The surface that the binder covers on this DUF294 domain-containing protein is mostly helical. One helix presents a nonpolar strip of leucines and methionines that runs into an asparagine and a histidine, while another helical stretch adds a low patch of valine and alanine. An aspartate in a loop lies at the edge.

Target sequence: MAWSATTITSVNLINDVIPKLKTVEFILQGKLQQAIDHGPSAENRTKYQLLQQEFELELLMIQMNLEHLLHRYTQDLQPTAGRLDNKVLDLDDNERVAITAVYQLYERVCAITTKL

The binder is a nanobody (VHH) of 125 residues, numbered sequentially along the chain rather than by an antibody scheme.

Starting design: QVQLVESGGGLVQAGGSLRLSCAASGRTISTDIMGWFRQAPGKEREFVAAISGNGGLLYYADSVKGRFTISRDNAKNTVYLQMNSLKPEDTAVYYCAALRPKPGPSSSSDYAAYWGQGTQVTVSS

In silico complex, binder last:
Amino acid sequence: MAWSATTITSVNLINDVIPKLKTVEFILQGKLQQAIDHGPSAENRTKYQLLQQEFELELLMIQMNLEHLLHRYTQDLQPTAGRLDNKVLDLDDNERVAITAVYQLYERVCAITTKL
Amino acid sequence: QVQLVESGGGLVQAGGSLRLSCAASGRTISTDIMGWFRQAPGKEREFVAAISGNGGLLYYADSVKGRFTISRDNAKNTVYLQMNSLKPEDTAVYYCAALRPKPGPSSSSDYAAYWGQGTQVTVSS
């Protein structure tokens, strides 16, 4: 994936990765849940329920890795004088995969909203 | 109903290796998060490792990172824990677990965990 060949910084994490993850959570609880609850056919409701389950399990694994990353960098992610210093993060292999998964999940979830 | 059976435990000297297996039956686990937990005598059960359904996402407790590897073979409906560089503090009963969301219109974040019976690992000094 393209991001795995690039540097991930604290600004990238806070201003791009985390907001994308929150957008995924919002869509899963909002539009996707509405399609599960009120969709026009039982076939479509079941399809979206299975998809939501897949996304929720992936989110859990992503969150475990991101919580580990955030904990390791707690002090570096504290703003100084109201500004976040832009530091390069030294990611472990599983944290790198989790960040790639945020971008991929975001794209999948956004694509699904166009069908809802 | 999923049934999980662990195997591969035993007695090993410090520095040695063991490979644990967790065979699932009754249902396919290929979409579940699978994990390993352990419980030493007198201690709380603690997380060891987790793997996503497709194997693309992994997570390890810091105490085992670099020494243990979780893997899965969905064709065999089986999960593995390769344990290298074993230490006496790794002595515990090791449990396999399957995690999936509970069905139905819940308030989200509800998960069901299914546990095996456990396999004893003893690391002598």
């Amino acid at each position: 994936m393209a991001w795995s060949a690039t540097t991930i910084t604290s600004v990238n994490l806070i201003n791009d990765v985390i907001p994308k993850l929150k957008t995924v959570e919002f869509i899963l609880q909002g539009k996707l849940q509405q399609a599960i609850d009120h969709g026009p056919s039982a076939e479509n409701r079941t399809k979206y329920q299975l998809l939501q389950q897949e996304f929720e399990l992936e989110l859990l694994m992503i969150q475990m890795n991101l919580e580990h990353l955030l904990h390791r960098y707690t002090q570096d992610l504290q703003p100084t004088a109201g500004r976040l210093d832009n530091k390069v993060l030294d990611l472990d292999d599983n944290e790198r995969v989790a960040i790639t998964a945020v971008y991929q999940l975001y794209e999948r979830v956004c694509a699904i909203t166009t069908k809802l | 109903q999923v049934q999980l059976v662990e195997s591969g435990g035993g007695l090993v000297q410090a520095g040695g290796s063991l490979r644990l297996s967790c065979a699932a039956s009754g249902r396919t686990i290929s979409t579940d998060i699978m994990g390993w937990f352990r419980q030493a005598p007198g201690k709380e059960r603690e997380f060891v490792a987790a793997i996503s359904g497709n194997g693309g996402l992994l997570y390890y407790a810091d105490s085992v990172k670099g020494r243990f590897t979780i893997s899965r073979d969905n064709a065999k409906n089986t999960v593995y824990l390769q344990m290298n560089s074993l230490k006496p503090e790794d002595t515990a009963v090791y449990y396999c677990a399957a995690l999936r969301p509970k069905p139905g219109p819940s308030s989200s974040s509800d998960y069901a965990a299914y546990w095996g019976q456990g396999t004893q690992v003893t690391v002598s000094s």

All structures and outcomes described here are computed, and none has been measured.

In the starting model, the target's Met61 is surrounded by the binder's Ile33 from CDR1 and Ala50 and Leu57 from CDR2. The binder's Leu57 also reaches the target's Val97, Ala98 and Ala101, and its Tyr59 lies along the target's Met64, Asn65 and His68. From CDR3, Pro101 and Tyr111 meet the target's own Leu57. The nanobody framework contributes a hydrogen bond from Asp62 to the target's His68 and a salt bridge from Lys65 to the target's Asp92.

## Mutant 1: Gly56Trp and Leu58Ile

The CDR2 substitutions Gly56Trp and Leu58Ile together outperform the starting design in silico. Glycine only grazes the target's Val97, whereas the tryptophan rests against it. Ile58 keeps the backbone hydrogen bond to the target's Asn65 and adds a contact with Asn94, and the binder's Leu57 now also reaches the target's Ile62.

Fuller coverage of the nonpolar surface around Val97 is a plausible source of the gain, though the credit cannot be divided between the substitutions. Both are carried forward in the best design so far.

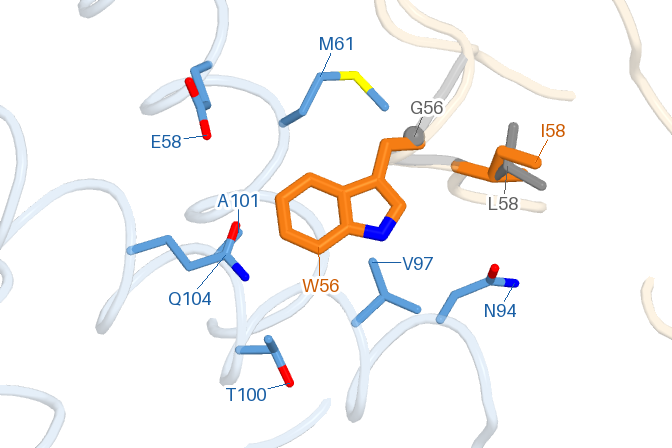
Gly56Trp and Leu58Ile near the target's Met61, Asn94, Val97 and Ala101, with old side chains in gray, new ones in orange and target residues in blue. Dashes in these pictures mark polar contacts in a single prediction; the description keeps to bonds found in a majority of the models.

## Mutant 2: Tyr59His and Pro101Tyr

Pairing Tyr59His with Pro101Tyr is predicted to diminish binding sharply, and neither is kept. His59 retains the tyrosine's contacts with the target's Met64, Asn65 and His68, and even adds a hydrogen bond to Asn65. In CDR3, Tyr101 meets the target's Glu56 but gives up the proline's contacts with Gln53 and Leu57.

The smaller, more polar histidine may cover Met64 less well, or the loop may miss the rigidity of proline. In either case, the new hydrogen bond does not rescue the pair.

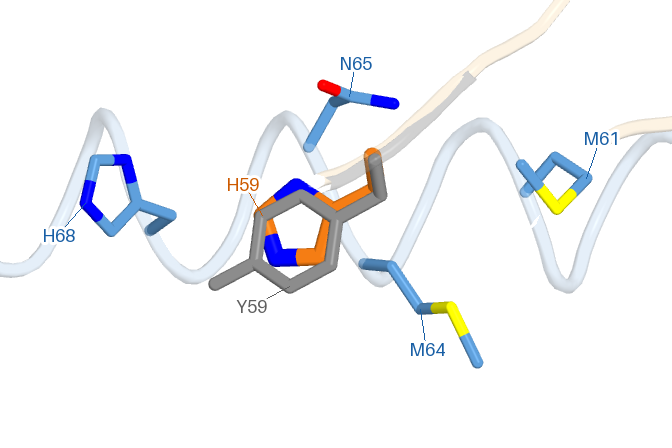
Tyr59His beside the target's Met61, Met64, Asn65 and His68.

## Mutant 3: Ala50Trp and Trp56Val

With Ala50Trp and Trp56Val, the mutant performs about as well in silico as the best design so far, which stays in place. Trp50 extends the alanine's contact with the target's Met61 to Met64, but the binder's Phe47, a framework residue, loses its own contact with Met64. Val56 only brushes the target's Val97. Gains and losses may cancel here, with one aromatic ring taking over from another at Met64.

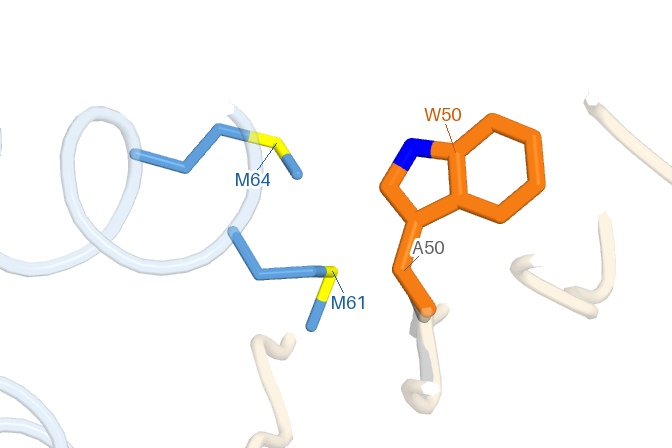
Ala50Trp with the target's Met61 and Met64.

## Mutant 4: Ala50Asn and Tyr59Asp

The combination of Ala50Asn and Tyr59Asp underperforms by a wide margin in silico and is discarded. The model cannot place this binder reliably, so its new contacts are unknown. The original alanine touches the target's Met61, and the tyrosine spans Met64, Asn65 and His68. An amide and a carboxylate would probably be costly to bury here, because methionine offers little to replace their hydrogen bonds with water.

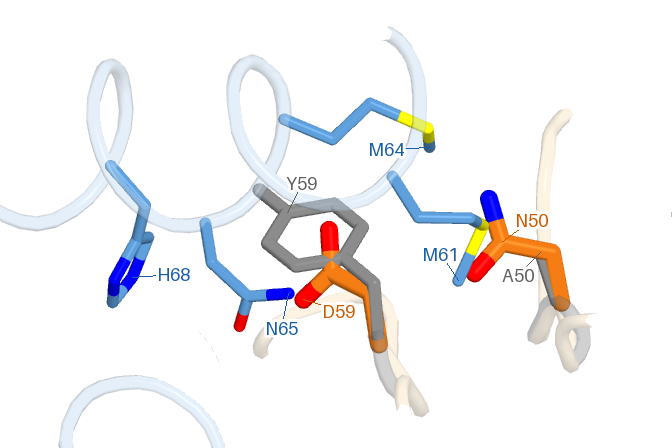
Ala50Asn and Tyr59Asp laid onto the earlier design's pose, near the target's Met61, Met64, Asn65 and His68.

## Mutant 5: Ser52Ala and Ser106Tyr

Ser52Ala in CDR2 and Ser106Tyr in CDR3 are together predicted to diminish binding, so both are dropped. Residue 52 makes only glancing contact with the target's Met61 as either serine or alanine. Ser106 skims the target's Gln33, Gln52 and Glu56, whereas Tyr106 lies against Leu60, Gln63, Met64 and Glu67 and hydrogen-bonds to Gln63.

These richer contacts do not explain the decline. The change of partners suggests that CDR3 shifts, perhaps at some cost, and the lost hydroxyl at position 52 could also matter.

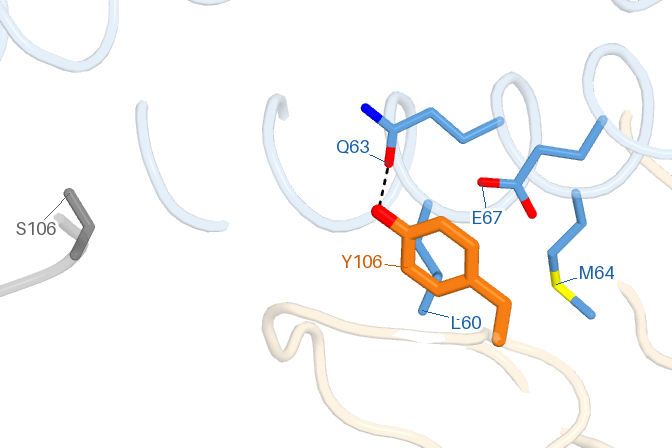
Ser106Tyr among the target's Leu60, Gln63, Met64 and Glu67, with the old binder laid onto the new pose.

## Mutant 6: Ser106Val and Ser109Thr

A mutant carrying Ser106Val and Ser109Thr underperforms the best design so far in silico and is set aside. Val106 settles against the target's Glu56 and Leu59, replacing the serine's faint contacts, while residue 109 has no consistent target partner before or after. The contacts offer no clear cause. Both new side chains branch at the beta carbon, which might restrict the shapes open to CDR3.

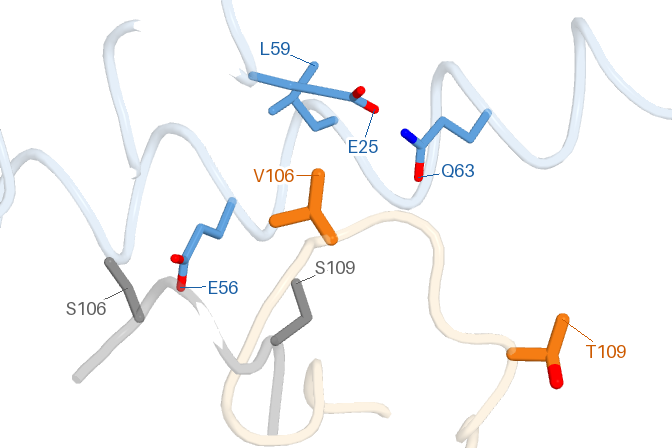
Ser106Val and Ser109Thr with the target's Glu25, Glu56, Leu59 and Gln63, the old binder laid onto the new pose.

## Mutant 7: Tyr59Asp and Ser106Ala

Tyr59Asp combined with Ser106Ala brings a steep fall in predicted binding, and the pair is rejected. No dependable model of the complex emerges. Ser106 has only marginal contacts to lose, whereas Tyr59 covers the target's Met64, Asn65 and His68. Since mutant 4 shares the aspartate and fares similarly, exchanging this broad ring for a short, charged group is the likelier cause, although it is never tested alone.

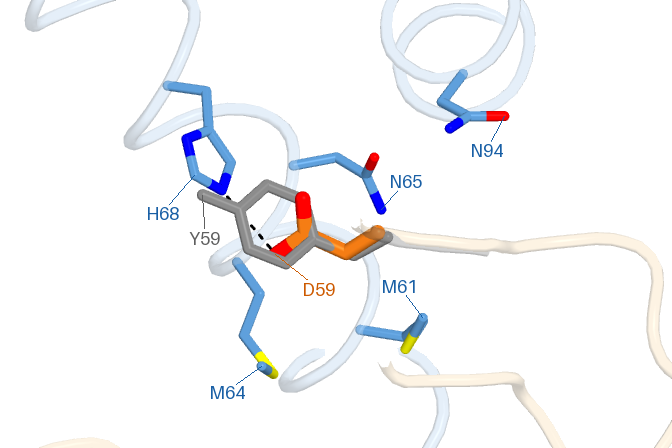
Tyr59Asp near the target's Met61, Met64, Asn65, His68 and Asn94.

## Mutant 8: Trp56Asp and Leu57Ile

Introducing Trp56Asp and Leu57Ile into CDR2 is predicted to diminish binding greatly, and neither is retained. The binder's position on the target becomes uncertain. In the best design so far, Trp56 covers the target's Val97, and the binder's Leu57 sits among the target's Glu58, Met61, Ile62, Val97, Ala98 and Ala101. Aspartate would put a charge beside a nonpolar patch, and isoleucine, which branches closer to the backbone, may fit poorly in the space that leucine fills.

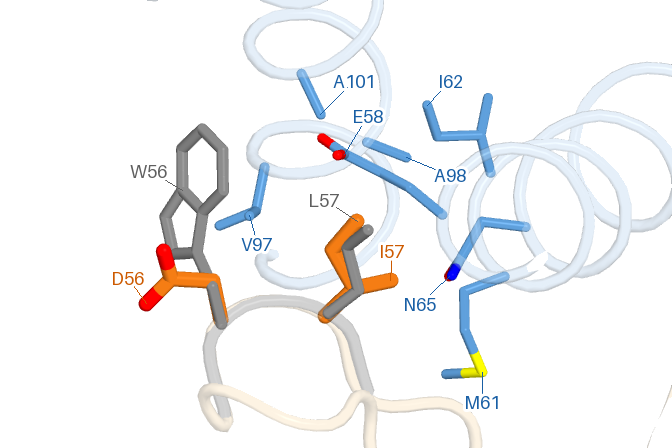
Trp56Asp and Leu57Ile laid onto the earlier design's pose, by the target's Met61, Ile62, Val97, Ala98 and Ala101.

## Mutant 9: Ser106Tyr and Ser107Tyr

The adjacent substitutions Ser106Tyr and Ser107Tyr underperform in silico and go no further. As in mutant 5, Tyr106 meets the target's Leu60, Gln63, Met64 and Glu67, with a hydrogen bond to Gln63. Tyr107 loses the serine's light touch on the target's Gln29 and finds no lasting partner. The repeated decline casts suspicion on Tyr106, despite its well-formed contacts.

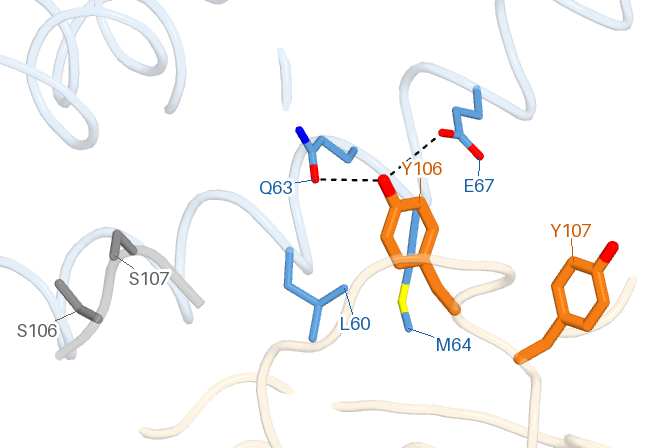
Ser106Tyr and Ser107Tyr with the target's Leu60, Gln63, Met64 and Glu67, the old binder laid onto the new pose.

## Mutant 10: Ile58Thr and Gly104Ser

Together, Ile58Thr and Gly104Ser underperform severely in silico, leaving the best design so far unchanged. The prediction yields no trustworthy arrangement of the two proteins. Ile58 touches the target's Asn94 and hydrogen-bonds through its backbone to Asn65. Threonine could in principle keep that bond, but offers less nonpolar surface. Gly104 makes no regular target contact, yet it may allow a bend in CDR3 that serine resists.

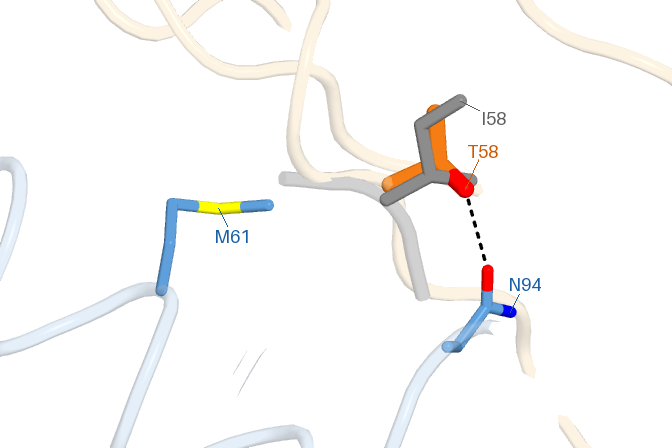
Ile58Thr with the target's Met61 and Asn94.

## Mutant 11: Trp56Gly and Tyr111Arg

Predicted binding drops heavily with Trp56Gly and Tyr111Arg, and both are abandoned. Here too the model finds no convincing placement. Glycine removes the ring that covers the target's Val97, while arginine replaces a tyrosine that, in the best design so far, only grazes the target's Glu56.

The starting design has a well-defined interface with Gly56, so the arginine probably contributes to the loss. Its charge might complement Glu56, but would also lie close to the target's nonpolar Leu57 and Leu60.

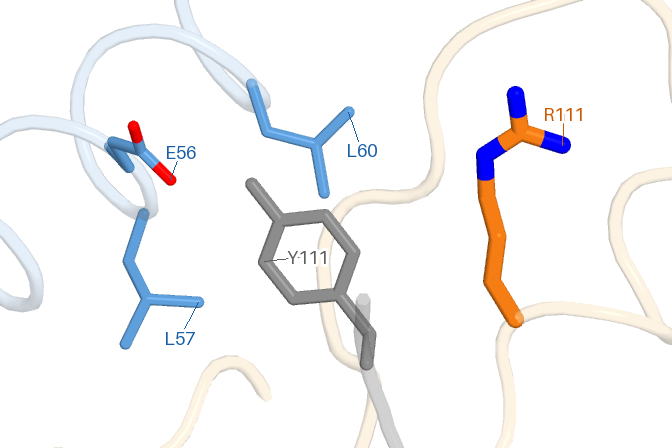
Tyr111Arg laid onto the earlier design's pose, near the target's Glu56, Leu57 and Leu60.

## Mutant 12: Thr31Asn and Ile33Val

The CDR1 substitutions Thr31Asn and Ile33Val leave predicted binding essentially unchanged and are not adopted. Residue 31 stays at the fringe of the target's Leu57. The shorter Val33 keeps the isoleucine's contacts with the target's Leu57 and Met61 but no longer reaches Leu60. The binder's Leu99 in CDR3 now meets Leu60 instead, which may make up for the loss.

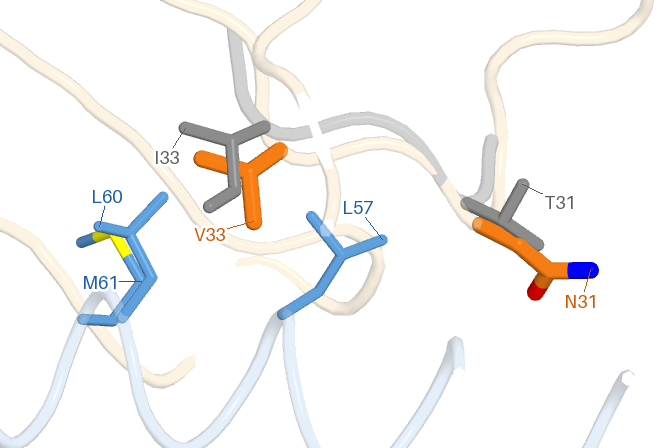
Thr31Asn and Ile33Val with the target's Leu57, Leu60 and Met61.

## Mutant 13: Ser106Thr and Ser107Pro

In silico, the mutant with Ser106Thr and Ser107Pro is roughly level with the best design so far and does not replace it. Thr106 has no persistent target contact. Pro107 rests on the target's Met64, where the serine had only brushed Gln29, and the binder's Phe47 loses touch with Met64. As in mutant 3, a new contact with this methionine appears to replace an old one without net benefit.

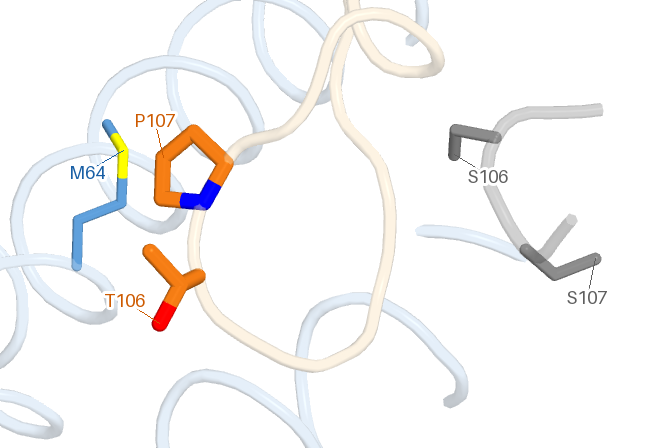
Ser106Thr and Ser107Pro with the target's Met64, the old binder laid onto the new pose.

## Mutant 14: Pro101Leu and Ser107Met

Placing Pro101Leu and Ser107Met in CDR3 is predicted to diminish binding, and neither is carried forward. Leu101 preserves the proline's contact with the target's Leu57 and exchanges Gln53 for Glu56. Met107 reaches the target's Leu60 and Met64, which looks chemically suitable, so the contacts alone do not account for the result. Mutant 2 also replaces Pro101 and declines, consistent with the proline helping to set the loop's shape.

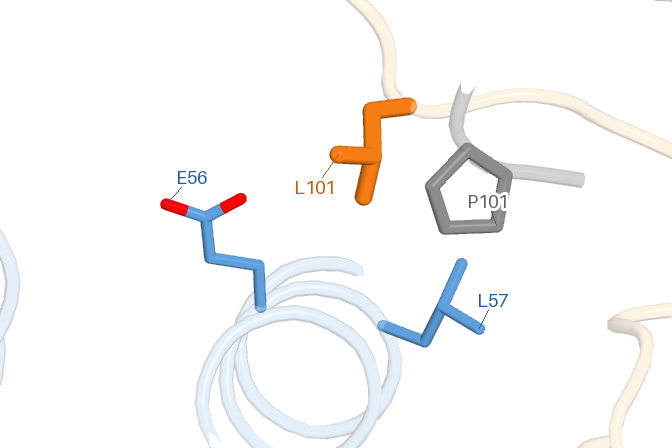
Pro101Leu beside the target's Glu56 and Leu57, with the old binder laid onto the new pose.

## Mutant 15: Ile33Val and Tyr111Asn

Ile33Val together with Tyr111Asn is predicted to boost binding, and this mutant becomes the best design so far. Val33 again holds the target's Leu57 and Met61 while releasing Leu60. Asn111 just skims Leu60, where the tyrosine had skimmed Glu56. The larger changes lie elsewhere: the binder's Leu99 and Pro101 both gain contact with the target's Leu60, and its Ala50 gains Met64. The binder's Ser106 now lies against the target's Gln63 and Met64 and hydrogen-bonds to Glu67.

Ile33Val brings no net gain alongside Thr31Asn in mutant 12, which points toward Asn111 or the combination without proving either. Smaller side chains may give CDR3 room to settle against the helix.

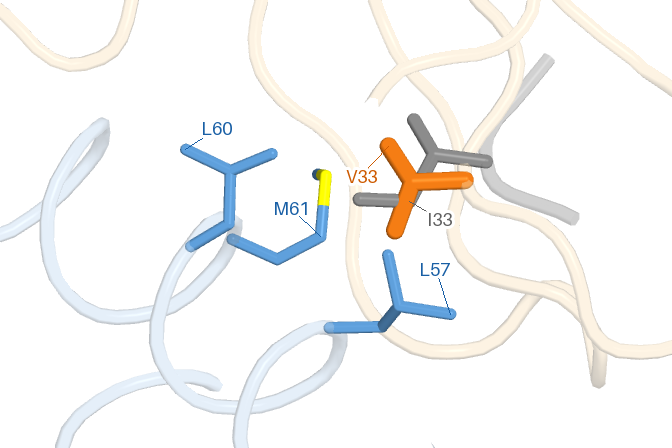
Ile33Val with the target's Leu57, Leu60 and Met61.

## Mutant 16: Ala50Ile and Ser106Gln

Adding Ala50Ile and Ser106Gln gives a mutant that greatly underperforms in silico, so neither is kept. Ile50 touches the same target residues as the alanine, Met61 and Met64. Gln106, however, loses the serine's contacts with the target's Gln63 and Met64 and its hydrogen bonding to Glu67. The binder's Leu99 and Pro101 both come away from the target's Leu60, while its Trp56 picks up the target's Thr100.

CDR3 appears to lose its close fit, and either substitution could be responsible. Size alone at position 50 is an unconvincing explanation, since mutant 3 accommodates tryptophan there, albeit in a different background.

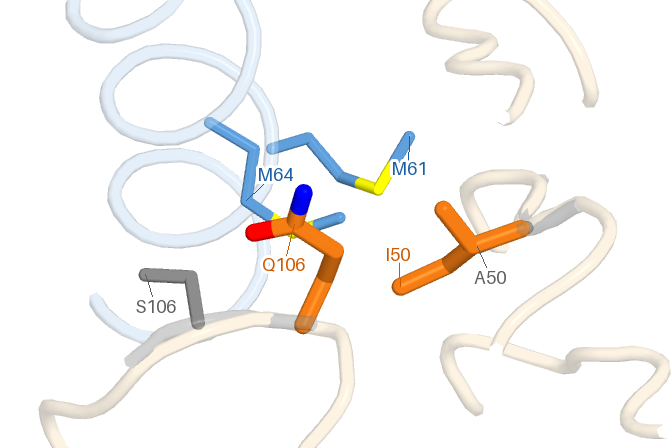
Ala50Ile and Ser106Gln with the target's Met61 and Met64, the old binder laid onto the new pose.

## The final design

Mutant 15 is the best design overall. It carries Ile33Val, Gly56Trp, Leu58Ile and Tyr111Asn, outperforms the starting design in silico, and has a confidently predicted interface.

Final sequence: QVQLVESGGGLVQAGGSLRLSCAASGRTISTDVMGWFRQAPGKEREFVAAISGNGWLIYYADSVKGRFTISRDNAKNTVYLQMNSLKPEDTAVYYCAALRPKPGPSSSSDNAAYWGQGTQVTVSS

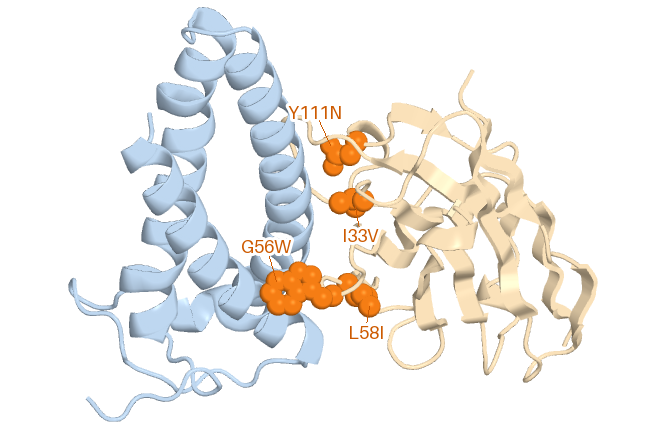
The whole final complex, with the target in pale blue, the binder in pale orange and the side chains that differ from the start as orange spheres.

## What this target wants from a binder

The predictions favor nonpolar coverage of the target's Leu57, Leu60, Met61 and Met64, supplied by the binder's Val33, Phe47, Ala50, Leu99 and Pro101. In CDR2, they favor leucine at position 57, bridging the target's Met61 and the patch of Val97, Ala98 and Ala101, with tryptophan at 56 and isoleucine at 58 on either side. A broad aromatic side chain at position 59, tyrosine in these models, suits the target's Met64, Asn65 and His68.

Polar interactions frame this core. The binder's Ile58 backbone pairs with the target's Asn65, Asp62 with His68, Lys65 with Asp92, and Ser106 with Glu67. In CDR3, the predictions favor proline at 101, glycine at 104, serine at 106 and a small, neutral asparagine at 111.

They disfavor mutants with aspartate at binder positions 56 or 59, asparagine or isoleucine at 50, isoleucine at 57, threonine at 58, arginine at 111, or tyrosine, valine or glutamine at 106. Because the substitutions come in pairs, each of these cautions is an inference. More broadly, enlarging CDR3 side chains to gain contacts brings no predicted benefit here, and the favored design is one whose existing loop residues lie closely along the helix.